Antibody Fv design against a bacterial MarR family transcriptional regulator

The binder covers a patch of this MarR family regulator where the extended N-terminus and first helix meet the C-terminal helix. Leucine, isoleucine and valine side chains form its centre, with charged residues around the rim. All structures and binding changes described here are computed predictions, not experimental observations.

Target sequence: MEIDKVSLLILSILQESNATRPGTGMTLREIANEVNLSADRTYALITVSRKVWAMRDMGYVTSKLKTNKADMFYISAKGKEIREVLLSEE

Starting design: VH: QVQLVQSGAEVKETGESLNISCKVSGNSDTAYSISWVRQMPGNGLEWMGRIVPFLSRTNYRPSFQGHVTISADKSTSTAYLQWRSLKASDTAMYYCARASFYVTSSGGPYPLTDIWGQGTMVTVSS VL: EIVMTQSPLTLPVTPGAPASISCRSSQSLLYNGEINYLDWYLQKPGQSPQLLIYLASDRFSGVPDRFSGSGSGTDFTLKISRVEAEDVGVYYCMQNLRLPDFGQGTRLEIK

Co-folded model of the target and the binder:
Amino acid sequence: MEIDKVSLLILSILQESNATRPGTGMTLREIANEVNLSADRTYALITVSRKVWAMRDMGYVTSKLKTNKADMFYISAKGKEIREVLLSEE
Amino acid sequence: QVQLVQSGAEVKETGESLNISCKVSGNSDTAYSISWVRQMPGNGLEWMGRIVPFLSRTNYRPSFQGHVTISADKSTSTAYLQWRSLKASDTAMYYCARASFYVTSSGGPYPLTDIWGQGTMVTVSS
Amino acid sequence: EIVMTQSPLTLPVTPGAPASISCRSSQSLLYNGEINYLDWYLQKPGQSPQLLIYLASDRFSGVPDRFSGSGSGTDFTLKISRVEAEDVGVYYCMQNLRLPDFGQGTRLEIK
Repeated sequence: MEIDKVSLLILSILQESNATRPGTGMTLREIANEVNLSADRTYALITVSRKVWAMRDMGYVTSKLKTNKADMFYISAKGKEIREVLLSEE
Repeated sequence: QVQLVQSGAEVKETGESLNISCKVSGNSDTAYSISWVRQMPGNGLEWMGRIVPFLSRTNYRPSFQGHVTISADKSTSTAYLQWRSLKASDTAMYYCARASFYVTSSGGPYPLTDIWGQGTMVTVSS
Repeated sequence: EIVMTQSPLTLPVTPGAPASISCRSSQSLLYNGEINYLDWYLQKPGQSPQLLIYLASDRFSGVPDRFSGSGSGTDFTLKISRVEAEDVGVYYCMQNLRLPDFGQGTRLEIK
């Protein structure tokens, strides 16, 4: 299965923003904002959200159960591994 | 169909600067990297470095870091290999190569280098 | 840096005969007990390299089934069941677990 640009960018955003633990996650809106600062076009929130949800289903992204707030998302250990392999990081 | 088209052959002198290019056609939403590979006359292939243009992320083999610069222009889908001061030992064929990023059915990631440019011959005289 | 060592460096083969090329890595290329990051390329005379085998054993699209790859960890083999004239060139293994490293190449020649 081929990986698209937005999915790889989301993983990079989570890692580089230190969204790596339950306490340091990002909301979907925060993720979409960062995607749109980095991309050469604008992506709708629902487009980015669907990518985040798909990566959660694959185990690359994890969410913290909200307490009356939006879900918080962070990169999983598996997500870190695939990013490191693809980008030749340590 | 994706193609990599490199700039033409170069004949240069020691100390001159040089910028060679690799234009990527036919890409869309695919994540990819562009690598540069050197082949000195009569020798094997030598990976120099790569760029992931969408992430503006560059990796170099340590022996090439500081000697060459790899960059990309996202608006033209073109990657570059640049020297500020050529040496005679830079005489070689230079290839660019594209890798797409894949995940196996078991979730294992791998880059797949499936497309190569035609090569750019660089000759540096002393 | 992972040292990739190929043998033989030159391989003369009678047309129609089998050929076998060995590639050894200084470190294991096996990831998560499952995936070997070892690719094989062919560079025909005067041409750019072309991908033959990826992940040690998977044939790239359009590569004839007379080419097969095998091995795991540090020892890998490329086999050609019946060598044809169009198979002449230099074969390279490459590790892709980290920053890539090529083997030194095996020149296949027809006798």

H: and L: mark the binder's heavy and light chains, numbered sequentially rather than by an antibody scheme; unprefixed residues belong to the target. At the start, H:A31 and H:F101 form backbone hydrogen bonds with I3, as H:V103 does with M1, while H:L55, H:F101 and H:P109 cover the hydrophobic centre. Each mutant is made from and compared with the reference, the best design so far.

H:Y32F + H:F54H is predicted to bind better and becomes the reference. In CDR-H1, the phenylalanine rests against K5, where the tyrosine had no lasting contact. In CDR-H2, the histidine gives up L9 but stays against K5 and hydrogen-bonds to its backbone. A better fit around K5 may outweigh the loss of the H:R57 salt bridge to E16, though neither edit is isolated.

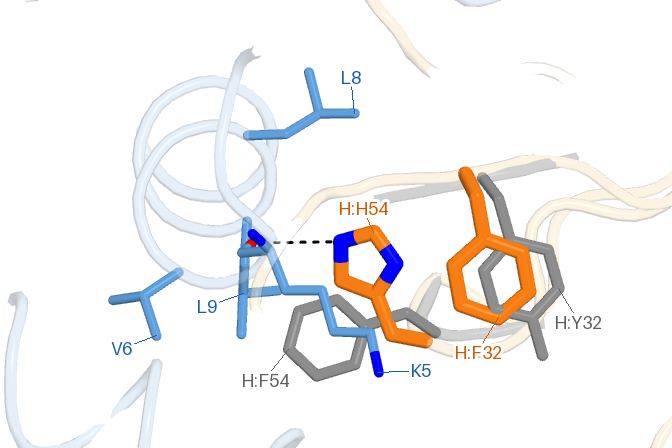
H:Y32F and H:F54H near target K5, L8 and L9, with old side chains gray, new ones orange and target residues blue. Dashes in these pictures mark polar contacts in a single prediction; the description keeps to bonds found in a majority of the models.

With H:T30A, the modelled interface improves, and the edit is kept. Alanine touches E2 as threonine did, and neighbouring H:A31 gains contact with D4. Removing a branched side chain may let CDR-H1 settle closer to the target's N-terminus.

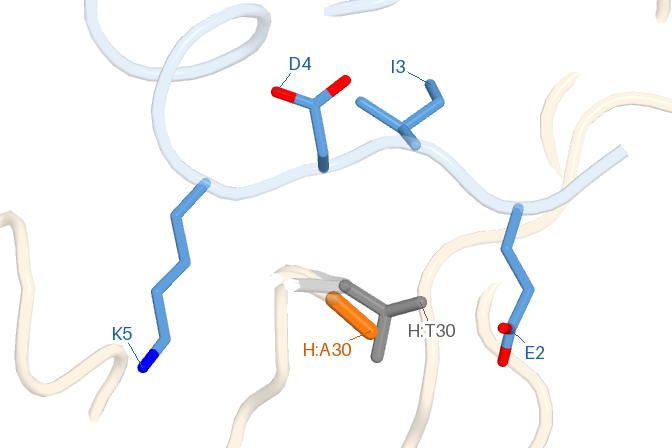
H:T30A beside target E2, I3 and D4.

H:V52L + H:V103I + L:E34D is predicted to bind worse and is dropped. The CDR-H2 leucine meets L87 more fully, the CDR-H3 isoleucine adds Y60 and I82 to its I3 contact, and L:34 stays off the target. These added contacts do not explain the decline.

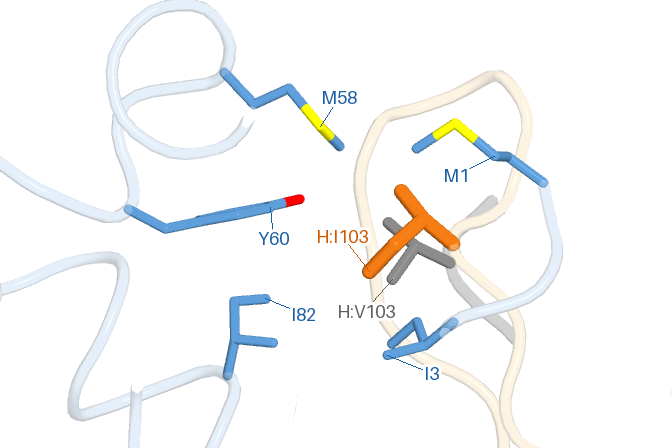
H:V103I among target M1, I3, Y60 and I82.

The mutant H:A31N + H:H54Y + L:N32H is predicted to bind far worse, so the reference stands. Previously, the alanine nestled among D4, K5 and L8, the histidine bonded to the K5 backbone, and L:N32 bonded to E81. The mutant cannot be placed reliably on the target, so crowding at H:31 is only one possible cause.

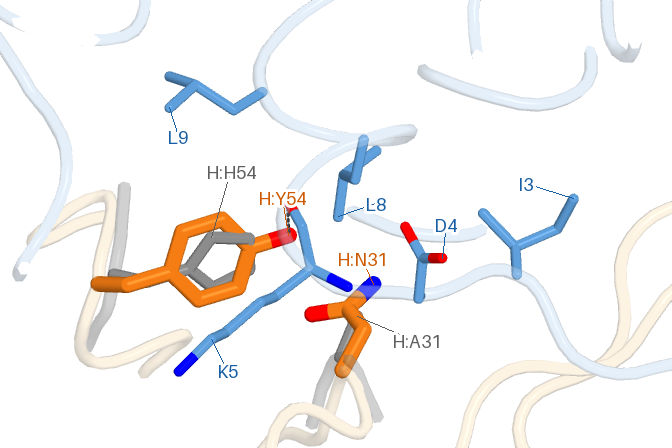
H:A31N and H:H54Y near target D4, K5 and L8.

H:P111A + L:N96H improves the modelled interface and is carried forward. H:111 in CDR-H3 only grazes L86 before and after, L:96 in CDR-L3 stays clear of the target, and H:S100 loses a hydrogen bond to E2. The contacts offer no explanation; an effect on loop shape is possible.

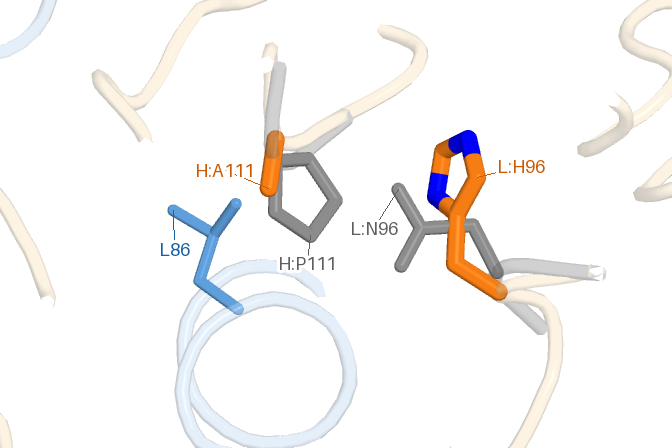
H:P111A and L:N96H with target L86.

The modelled interface deteriorates sharply with H:A31V + H:Y102V, which is discarded. H:V31 keeps the backbone bond to I3 but loses L8. H:V102 merely brushes M1 and E2, where the tyrosine lay against both and bonded to E2. The binder shifts, and despite new bonds elsewhere, H:R50 loses its hold on the L86 and L87 backbone. Added bulk at H:31, the missing ring, or both could be responsible.

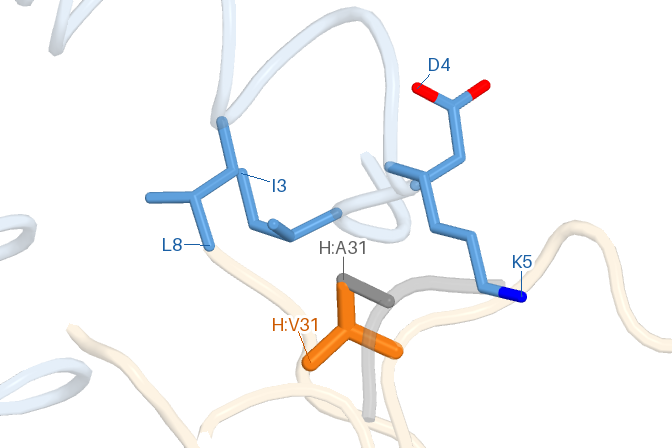
H:A31V beside target I3, D4, K5 and L8.

H:T104D + H:G108N + L:L99P is predicted to bind better, giving a new reference. Neither CDR-H3 position contacts the target consistently before or after, and the CDR-L3 proline gives up a marginal contact with S88. The benefit may be indirect, since the contacts do not account for it.

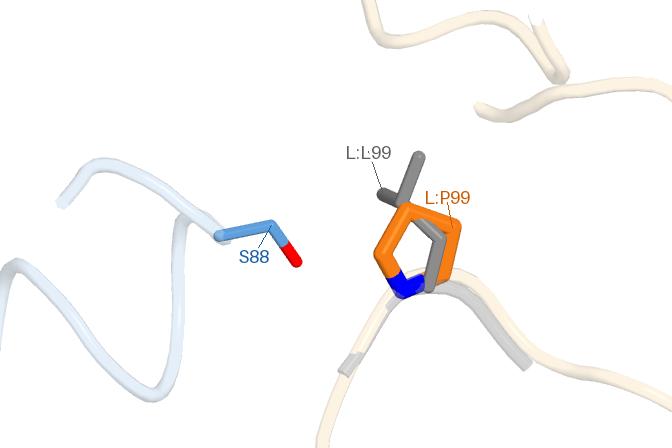
L:L99P near target S88.

H:R50F + H:R57H leaves predicted binding about the same and is not adopted. In CDR-H2, phenylalanine replaces hydrogen bonds to L86, L87 and S88 with simple packing against the last two. Histidine trades salt bridges to E16 and E89 for packing and a bond to the L87 backbone. These contacts, with less repulsion from R83, may offset the losses.

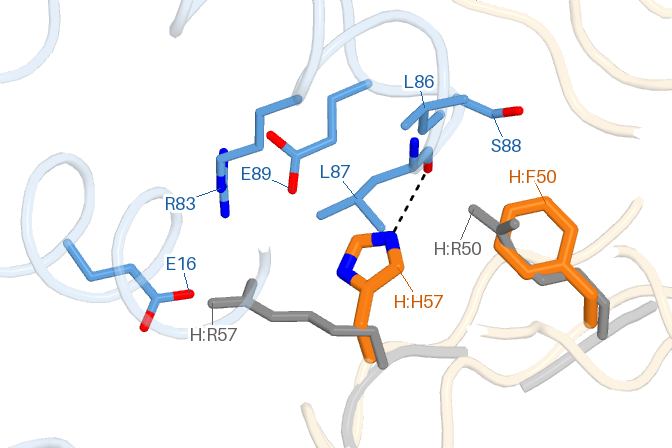
H:R50F and H:R57H near target E16, R83, L87, S88 and E89.

H:D29K + H:F101N is predicted to bind much worse and is set aside. Both positions keep their backbone bonds, but H:101 loses L8, and H:G107 loses its bond to K78. A small polar residue replacing the ring between L8 and L86 is the likelier cause, although the charge reversal near K5 may contribute.

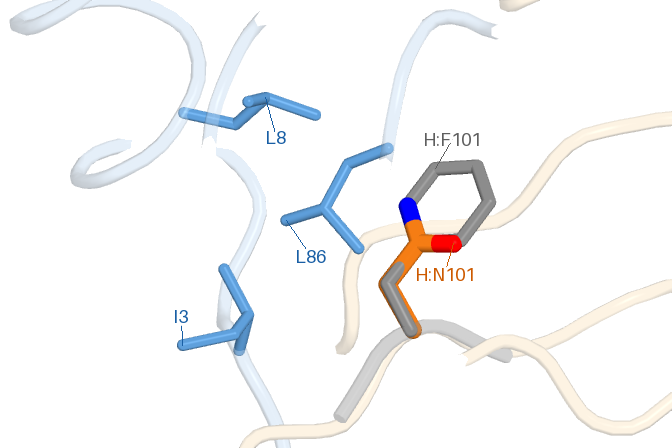
H:F101N among target I3, L8 and L86.

With H:R57Q + H:Y102F, the modelled interface holds level, and the reference stays. Glutamine exchanges the salt bridges for a bond to the L87 backbone. Phenylalanine covers M1 and E2 as tyrosine did, suggesting that the hydroxyl is dispensable.

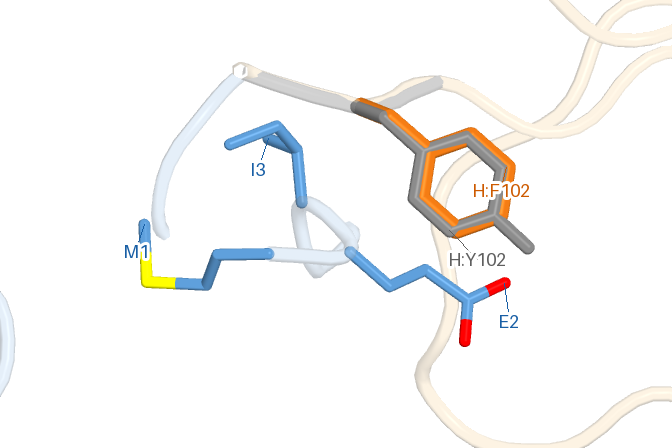
H:Y102F beside target M1 and E2.

H:A31F + H:P109F is predicted to bind far worse and is not kept. The alanine sat against D4 and L8, and the proline against I82, V85 and L86. No dependable bound arrangement emerges for the mutant. Plausibly, one or both sites lack room for an aromatic ring.

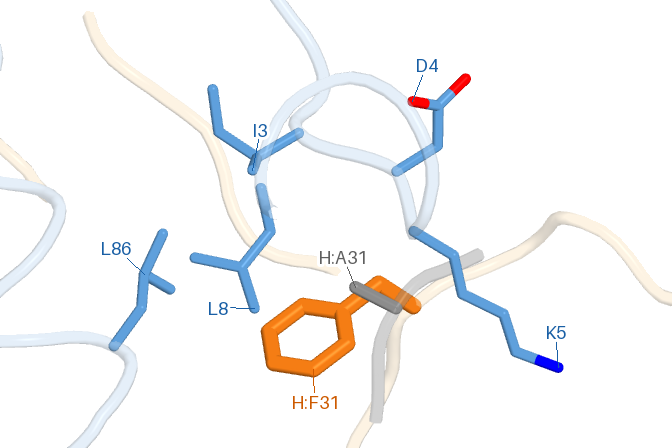
H:A31F near target I3, D4 and L8.

Under H:H54Y + H:S100Y, the modelled interface deteriorates greatly, so both edits are dropped. H:Y54 still touches K5 but lacks the histidine's bond to its backbone. H:Y100 meets E2 more fully than serine did, while the H:G107 bond to K78 disappears. Either larger side chain could be disturbing the fit.

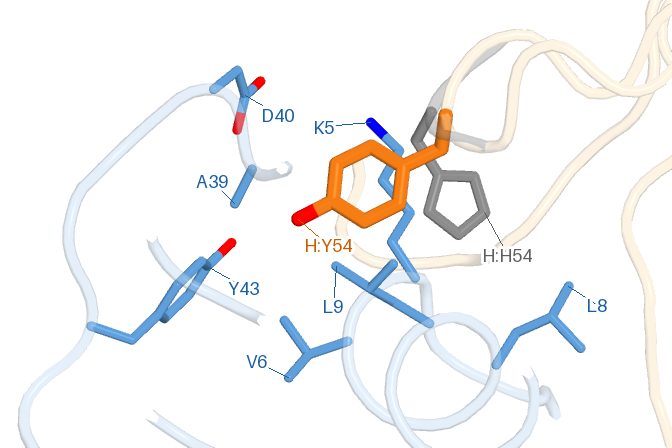
H:H54Y near target K5, L9, D40 and Y43.

H:F101I + H:P109K is predicted to bind much worse and is rejected. Isoleucine retains L8 and L86 and adds packing with I3 and V85. Lysine forms a salt bridge with E81 but abandons V85 and L86, and other CDR-H3 contacts with M1, I82 and K78 vanish. The new charge pair apparently cannot make up for a less well seated loop.

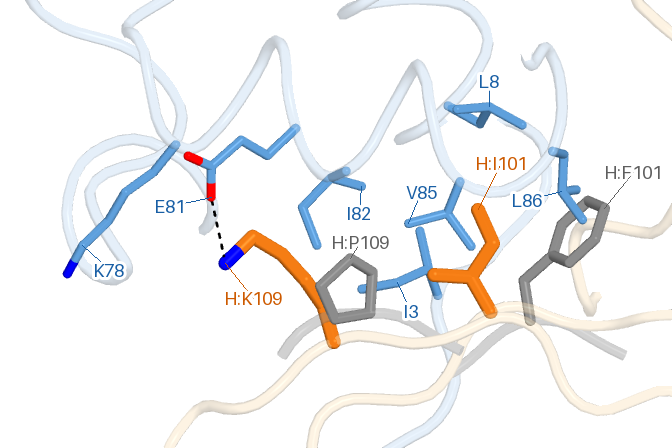
H:F101I and H:P109K among target L8, E81, I82, V85 and L86.

H:A30S makes no appreciable difference to predicted binding, and alanine stays. Serine keeps the E2 contact and adds a hydrogen bond to it. Taken with the threonine result, this suggests that small size matters more here than polarity.

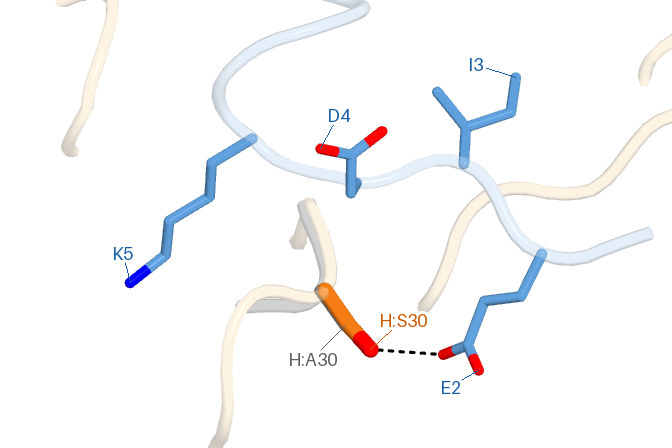
H:A30S beside target E2, I3 and D4.

H:F32Y + H:R57I is predicted to bind about as well as the reference, which is retained. The restored tyrosine touches K5 just as phenylalanine does, hinting that H:F54H mattered more in the first mutant. Isoleucine leans on L87, perhaps balancing the lost salt bridges through packing and relief from R83.

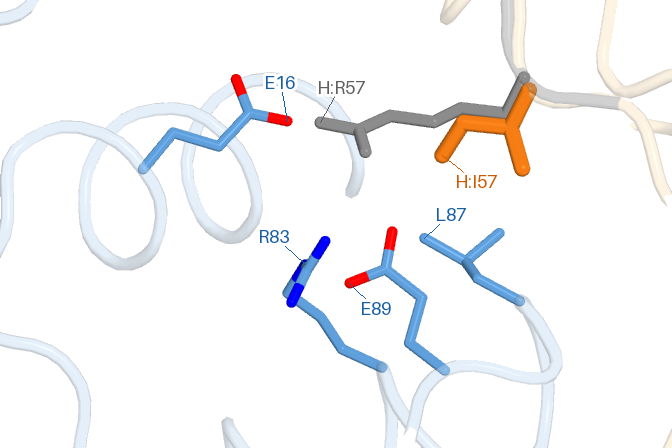
H:R57I near target E16, R83, L87 and E89.

With H:V103G + L:Y31F, the modelled interface deteriorates severely, and the reference is unchanged. Glycine keeps the backbone bond to M1 but has no side chain to cover I3 and I82. In CDR-L1, phenylalanine still meets E81 and V85 but cannot hydrogen-bond to E81. Bonds from H:K74 to S38 and H:G107 to K78 also go. Either edit could account for the decline.

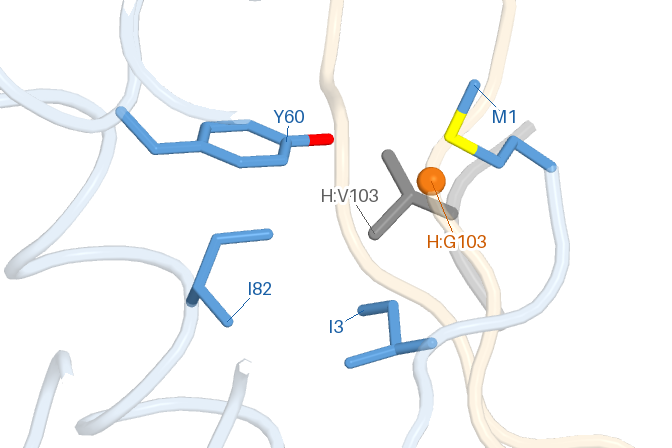
H:V103G among target M1, I3 and I82.

The best design overall carries H:T30A + H:Y32F + H:F54H + H:T104D + H:G108N + H:P111A + L:N96H + L:L99P. It is predicted to bind far better than the start, with a confidently modelled interface.

Final design: VH: QVQLVQSGAEVKETGESLNISCKVSGNSDAAFSISWVRQMPGNGLEWMGRIVPHLSRTNYRPSFQGHVTISADKSTSTAYLQWRSLKASDTAMYYCARASFYVDSSGNPYALTDIWGQGTMVTVSS VL: EIVMTQSPLTLPVTPGAPASISCRSSQSLLYNGEINYLDWYLQKPGQSPQLLIYLASDRFSGVPDRFSGSGSGTDFTLKISRVEAEDVGVYYCMQHLRPPDFGQGTRLEIK

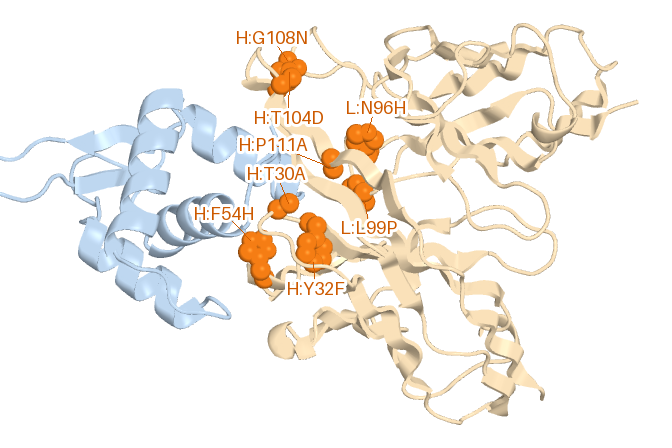
The final complex, with the target pale blue, the binder pale orange and side chains that differ from the start as orange spheres.

The predictions favor a binder that pairs its backbone with target M1, I3 and K5 and covers the adjoining hydrophobic patch closely. Here that means an aromatic H:F101 between L8 and L86, H:V103 against I3 and I82, a compact H:P109 on the C-terminal helix, and the unvaried H:L55 across L8, L9 and L87. Around this core they favor alanine or serine at H:30, alanine at H:31, a ring at H:102, and hydrogen bonds from H:H54 to K5 and L:Y31 to E81. Only H:30 was edited alone, so the other preferences are inferred from combinations.

The arginines at H:50 and H:57 appear replaceable, and positions with little target contact are worth exploring. The edits to avoid, as predicted, are those that enlarge H:31 or H:109, put tyrosine at H:54, or strip hydrophobic bulk from H:101 to H:103. An added contact or salt bridge does not by itself mean better predicted binding.